# Changes to a minibinder against an HI0074 family subunit

The starting design is a 78-residue minibinder that lies across a mostly helical face of its target, the substrate-binding subunit of an HI0074 family nucleotidyltransferase from Sphingomonadaceae.

Target: MTDALDFTPLARVIDALDDALGVLADKPWFDVQPLPVRNTLVSGAVQSVEFVYELAIKSLRRSLEHYFADVTPVDAMSFRTLIRTAAERGLIDQVEPWFAYRDMRNVTAHTYDRAKAQAVLAQAAALAGDARALCARLTALS

Starting design: GVGLLSEDALEAILKLAASGDSKFSFDFVFAVVKFFNDDDDDDDDDDEKKKLSSLRALFEKYFPDKFDEDLFDFFVLT

This is the structural model for those sequences.
Amino acid sequence: MTDALDFTPLARVIDALDDALGVLADKPWFDVQPLPVRNTLVSGAVQSVEFVYELAIKSLRRSLEHYFADVTPVDAMSFRTLIRTAAERGLIDQVEPWFAYRDMRNVTAHTYDRAKAQAVLAQAAALAGDARALCARLTALS
Amino acid sequence: GVGLLSEDALEAILKLAASGDSKFSFDFVFAVVKFFNDDDDDDDDDDEKKKLSSLRALFEKYFPDKFDEDLFDFFVLT
């Protein structure tokens, strides 16, 4: 029995992020919502970005462990080594966006204000696209 | 929205999502609930369990046909 990995959870959180961005982008609808609703929707969208990032990295680590016997123990890889290894294996095209996504994730450590939420959301569409490309390549390994 | 703990806002979002407006996906609603559950109002284990039970009941109220208790717990708790 093949031990194929399942990337459906990653695909679902990417779709959720796209939907979140669509909700926020519909300004005629969004701008007339009560402030607590608007704030909660923005916070949910930021949460969706974090889901995509975390699950993409987790999926990448699981795939390297499962499908590439010649790699160093993946749990011991630094983030830089992980991303460079993924690029060497053709799982991602460019390393620099992924370094930026990690920096984005680290900024959110303690509190969100509107400026921090906007900075996270400015990267959201790019992350969604890169994560979707990664998801497709990881799924093709299975 | 740092520090917002408004069940009324969450319920309003759930009502909008359940109304058949294609603007909301089921999975985006999960992300909103996860954020609400992870807000920094955590007191102790009993209060967390009551909060999760309330969120679960609220979600099931508006999405009874799509409710999956194991998936809800996995998605919201992780």

The binder's first helix sets Ala9 and Ile13 against the target's stretch from Pro36 to Leu41. A loop carries Phe24 to target Val23, Trp29 and Leu41, and the second helix supplies Asp27, Phe28, Ala31, Lys34 and Phe35.

All structures here are computed, and every verdict on binding comes from a prediction rather than a measurement. Each variant changes the binder and is compared with the incumbent, the best design up to that point.

## Asp27Phe

Asp27Phe comes out behind the starting design in the prediction. The aspartate, on the second helix, forms a salt bridge with target Arg12 and rests against Ala16. The variant has no dependable pose, possibly because a bulky, uncharged ring cannot replace that charge pair.

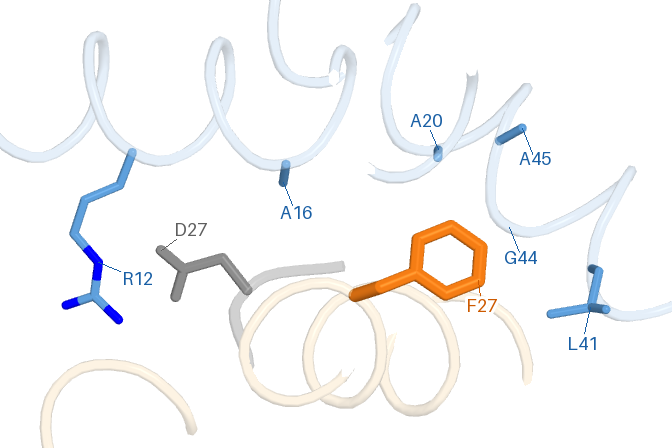
Asp27Phe overlaid on the earlier pose near target Arg12 and Ala16, with the old side chain gray, the new one orange and target residues blue. Only one of the repeated predictions is pictured each time, with dashes for its possible hydrogen bonds; some don't hold up in repeat predictions, and the text doesn't count them.

## Gly1Ser, Gly3Leu and Phe28Tyr

Together, Gly1Ser, Gly3Leu and Phe28Tyr come out ahead in the prediction and become the incumbent. Neither N-terminal glycine holds a lasting contact. Ser1 and Leu3 make backbone hydrogen bonds to target Arg114 and Tyr112 respectively, and Leu3 also lies against both of those and Asn39. Tyr28 keeps the ring's contacts with target Ala20, Val23, Leu41 and Gly44, adding a hydrogen bond to the Leu41 backbone. The gain cannot be assigned to any one change.

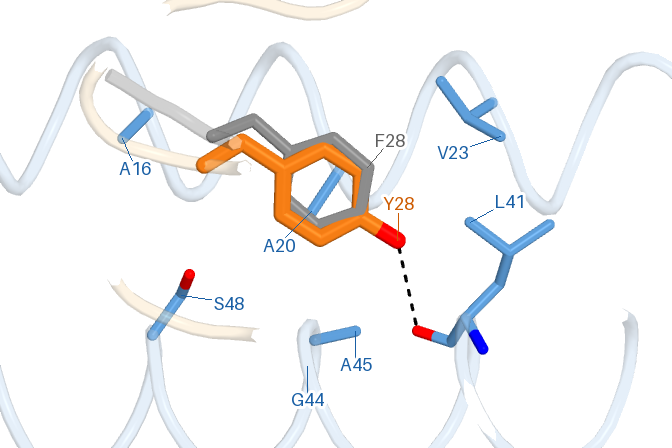
Phe28Tyr among target Ala20, Val23, Leu41 and Gly44.

## Val2Asn

Val2Asn finishes level with the incumbent in the prediction and is not kept. The valine, in the N-terminal loop, only grazes target Tyr112 and Asp113, and asparagine grazes just Tyr112, so there seems little to lose. Elsewhere, binder Phe36 picks up target Thr40.

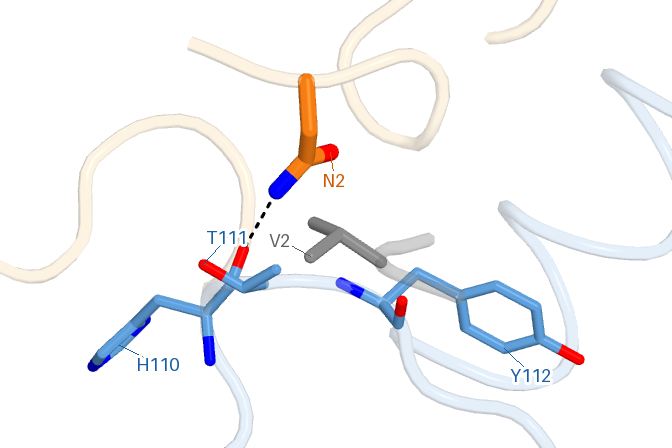
Val2Asn near target Tyr112, with the old binder overlaid on the new pose.

## Ala9Phe

The prediction puts Ala9Phe far behind. Alanine's methyl group, on the first helix, fits against target Pro36 and Val37, whereas the variant cannot be placed reliably. The helix probably runs too close to the target here to admit a ring.

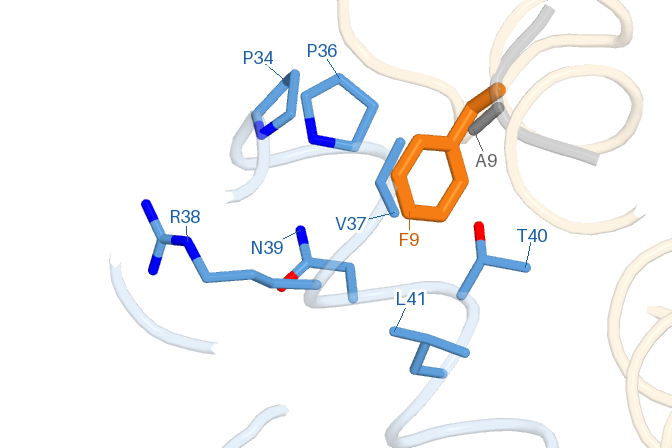
Ala9Phe overlaid on the earlier pose beside target Pro36 and Val37.

## Ser25Ala

Ser25Ala falls behind in the prediction. This loop serine touches target Asp19 and hydrogen-bonds to it; with alanine, the binder's placement becomes uncertain. The two side chains differ only by a hydroxyl, which suggests that the hydrogen bond matters.

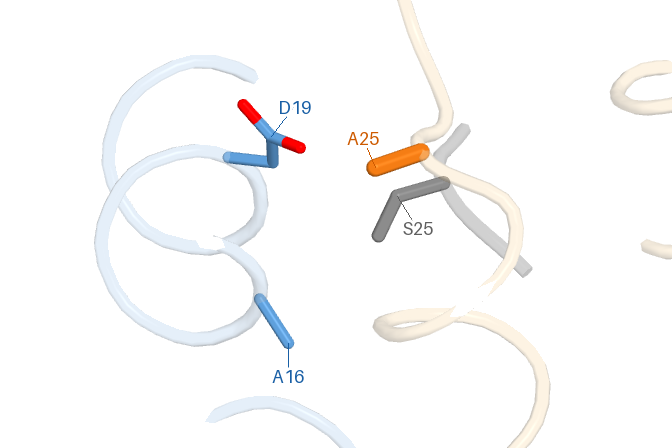
Ser25Ala beside target Ala16 and Asp19.

## Ile13Val

Ile13Val comes out ahead in the prediction and is carried forward. Although one carbon smaller, valine meets the same target residues from the first helix: Val37, Thr40 and Leu41. Binder Ala9 loses its contact with Val37. The helix may settle more comfortably, but the contacts do not explain the gain.

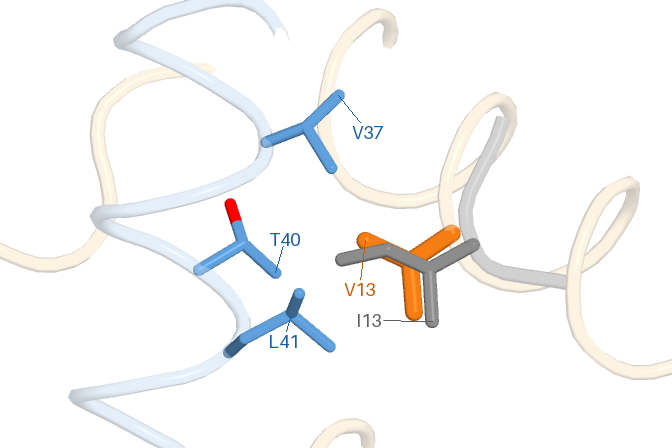
Ile13Val against target Val37, Thr40 and Leu41.

## Asp27Glu

With Asp27Glu the prediction is about even, and aspartate stays. Glutamate preserves the salt bridge to target Arg12 and also reaches Ala16, which the incumbent's aspartate no longer touches. Set beside the phenylalanine result, this suggests that charge counts for more than exact length.

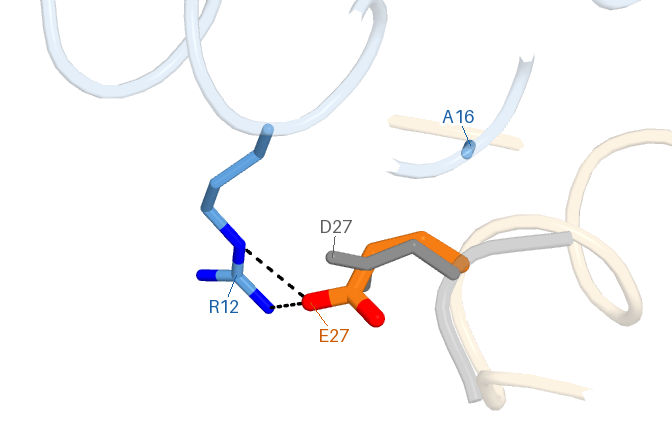
Asp27Glu with target Arg12 and Ala16.

## Leu3His, Leu10Ala and Tyr28Met

Combining Leu3His, Leu10Ala and Tyr28Met leaves the variant far behind in the prediction. In the incumbent, Leu3 lies against target Val42 and Tyr112, Leu10 brushes Thr40 from the first helix, and Tyr28 occupies the pocket between Ala20 and Leu41. No trustworthy pose emerges once all three are replaced. Lost hydrophobic packing is a plausible cause, though each change's share is unknown.

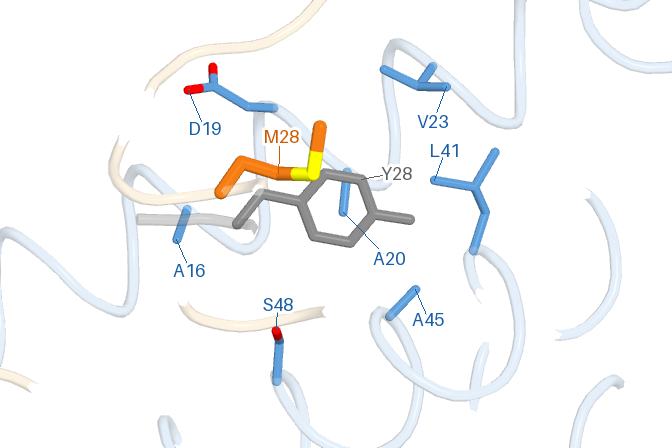
Tyr28Met, one of the three changes, near target Ala20, Val23 and Leu41.

## Phe24Arg

Phe24Arg lands far behind in the prediction. The loop phenylalanine covers a hydrophobic patch made of target Val23, Trp29 and Leu41, while the arginine variant finds no convincing pose. Burying a charged group against these side chains is likely to be costly.

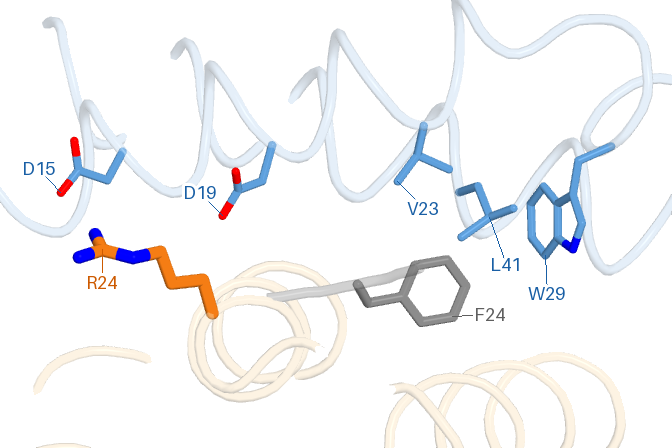
Phe24Arg overlaid on the earlier pose near target Val23, Trp29 and Leu41.

## Phe24His

In the prediction, Phe24His also trails by a wide margin. Histidine offers the same patch a flat ring, but one with two polar nitrogens, and again the pose is unreliable. Ring shape alone appears insufficient on this nonpolar surface.

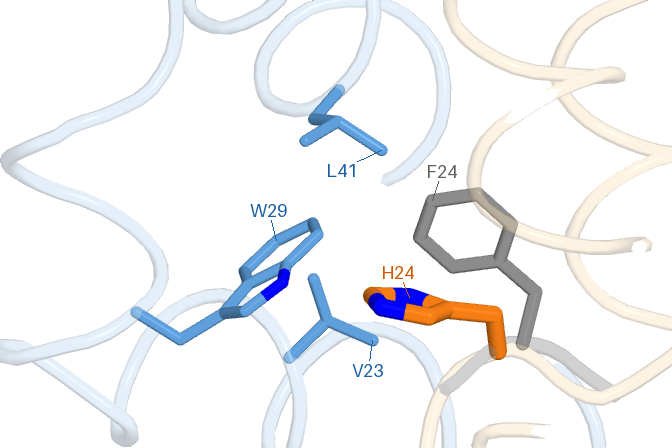
Phe24His beside target Val23, Trp29 and Leu41.

## Tyr28Met

On its own, Tyr28Met comes out behind in the prediction. Methionine retains target Ala20 and Val23 but gives up Leu41, Gly44 and the hydrogen bond, and binder Val32 also loses Gly44. The slender chain seems to fill only one side of the pocket. The setback is smaller than in the triple variant, so Leu3His, Leu10Ala or both probably contribute there.

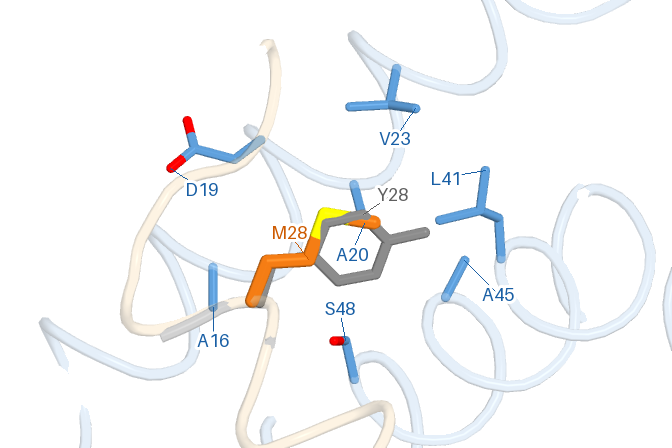
Tyr28Met alone, near target Ala20, Val23 and Leu41.

## Leu10Trp

Leu10Trp drops far behind in the prediction. Leucine and tryptophan both merely skim target Thr40, but their neighbours shift: binder Leu5 gains Thr40, and binder Val13 loses target Val37. The large indole may disturb how the first helix sits, although these contacts hardly account for so large a loss.

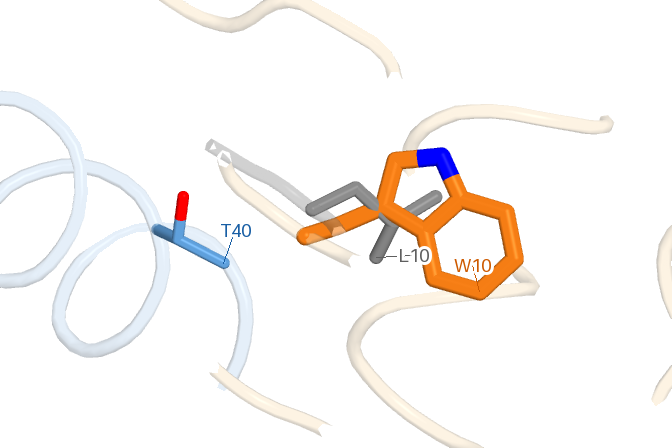
Leu10Trp near target Thr40.

## Tyr28Trp

The prediction places Tyr28Trp behind the incumbent. Tryptophan keeps target Ala20, Val23 and Leu41 and adds Ala16, but loses Gly44 and the hydrogen bond to the Leu41 backbone. The double ring may be too broad to nestle against the glycine.

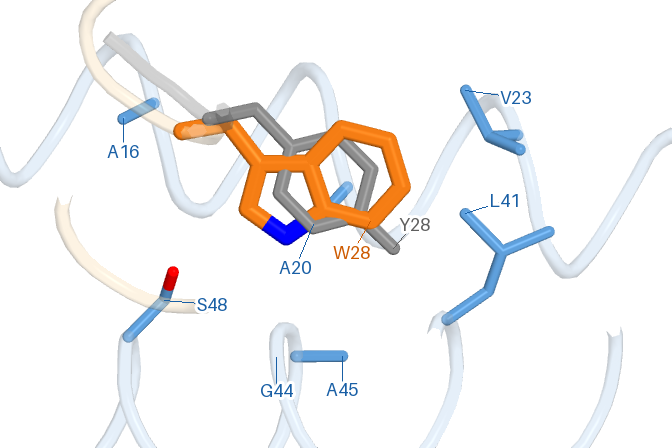
Tyr28Trp among target Ala16, Ala20, Val23, Leu41 and Gly44.

## Leu10Thr, Asp27Met and Phe35Trp

As a set, Leu10Thr, Asp27Met and Phe35Trp come out behind in the prediction. Thr10 stays at the fringe of target Thr40, and Met27 touches Arg12 without a salt bridge. On the second helix, Trp35 keeps target Ser43 and Gln47 while trading Tyr112 for Val46. Binder Asp68 now pairs with Arg12, and binder Phe30 meets target Phe51. Losing the charge at 27 could contribute, but no change is isolated.

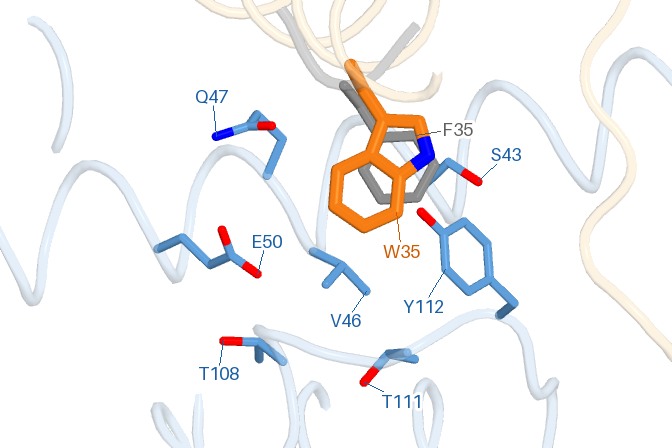
Phe35Trp, one of the three changes, near target Ser43, Val46, Gln47 and Tyr112.

## Phe24Ile

Phe24Ile moves ahead in the prediction and becomes the incumbent. Isoleucine holds target Trp29 and Leu41 while releasing Val23, and binder Ala31 takes over from Val32 against target Gly44. Given the arginine and histidine results, the patch appears to need a nonpolar side chain, with no requirement for a ring. The compact shape may let the adjoining helix sit better.

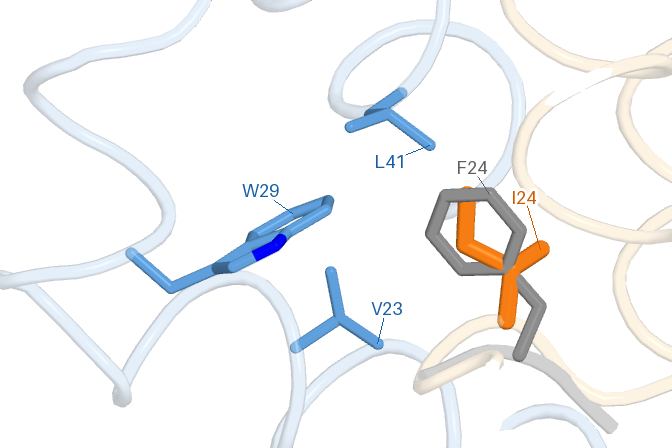
Phe24Ile with target Val23, Trp29 and Leu41.

## Tyr28Phe

Tyr28Phe draws level in the prediction, so tyrosine remains. Phenylalanine keeps target Ala20, Leu41 and Gly44, exchanges Val23 for Ala45 and lacks the hydrogen bond. Binder Leu16 also regains target Trp29. The six-membered ring seems more important than the hydroxyl, which cautions against crediting the earlier three-change gain to Phe28Tyr.

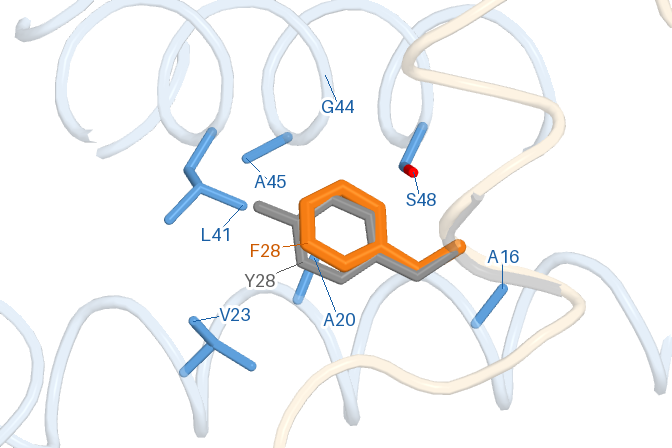
Tyr28Phe among target Ala20, Leu41, Gly44 and Ala45.

## Val2Tyr

Val2Tyr comes out neither ahead nor behind in the prediction and is set aside. Tyrosine rests on target Tyr112, which valine only brushes. Binder Leu3 also gains Tyr112, and binder Val32 regains target Gly44. As with asparagine, this terminal position appears to have little influence.

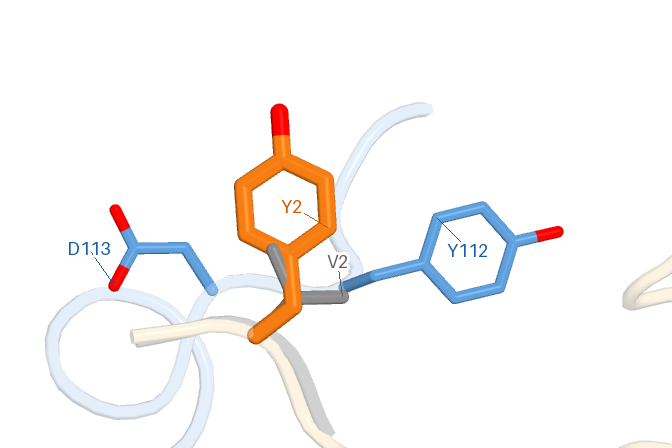
Val2Tyr beside target Tyr112 and Asp113.

## Leu10Val

Leu10Val comes out ahead in the prediction and is kept. Valine, like leucine, makes only glancing contact with target Thr40, but binder Leu5 now settles on Thr40 and Ser43. A smaller side chain may leave room for the N-terminal loop. Leu5 also reaches Thr40 in the tryptophan variant, however, so that contact alone cannot explain the gain.

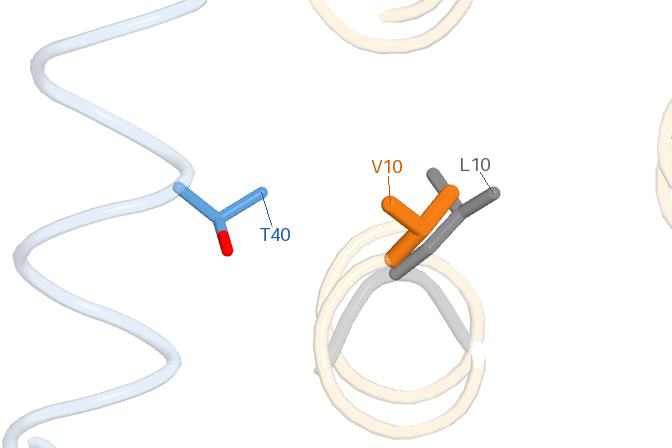
Leu10Val near target Thr40.

## The final design

The best design overall carries Gly1Ser, Gly3Leu, Leu10Val, Ile13Val, Phe24Ile and Phe28Tyr. It comes out far ahead of the start in the prediction, and its interface is modelled with confidence.

Final design: SVLLLSEDAVEAVLKLAASGDSKISFDYVFAVVKFFNDDDDDDDDDDEKKKLSSLRALFEKYFPDKFDEDLFDFFVLT

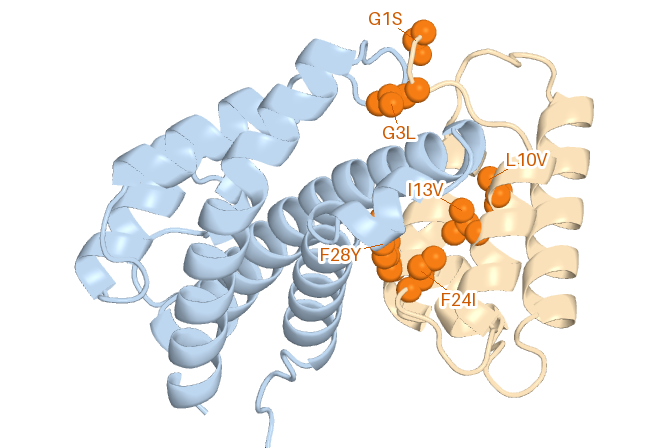
The final complex, with the target pale blue, the binder pale orange and side chains that differ from the start as orange spheres.

## What this target wants

The predictions favor a hydrophobic core around target Leu41, which binder positions 13, 24 and 28 all touch. Valine is preferred to isoleucine at 13. Position 24, against target Trp29, does best with isoleucine and poorly with arginine or histidine. Position 28 suits tyrosine or phenylalanine, which reach target Gly44 where methionine and tryptophan do not.

Beside this core, the predictions favor two polar anchors: Ser25 for target Asp19, and aspartate or glutamate at 27 for target Arg12. Binder Ala31, Lys34, Phe35 and Phe75 extend the interface across the target's Gln47 and Phe51 region, although none is tested alone. Position 2 tolerates varied side chains, and the early contacts of Ser1 and Leu3 do not persist in the final model.

Along the first helix, the predictions favor compact side chains, with alanine at 9 and valine at 10. The changes to avoid are large rings at those two positions, polar groups on the Trp29 patch, and the removal of either polar anchor.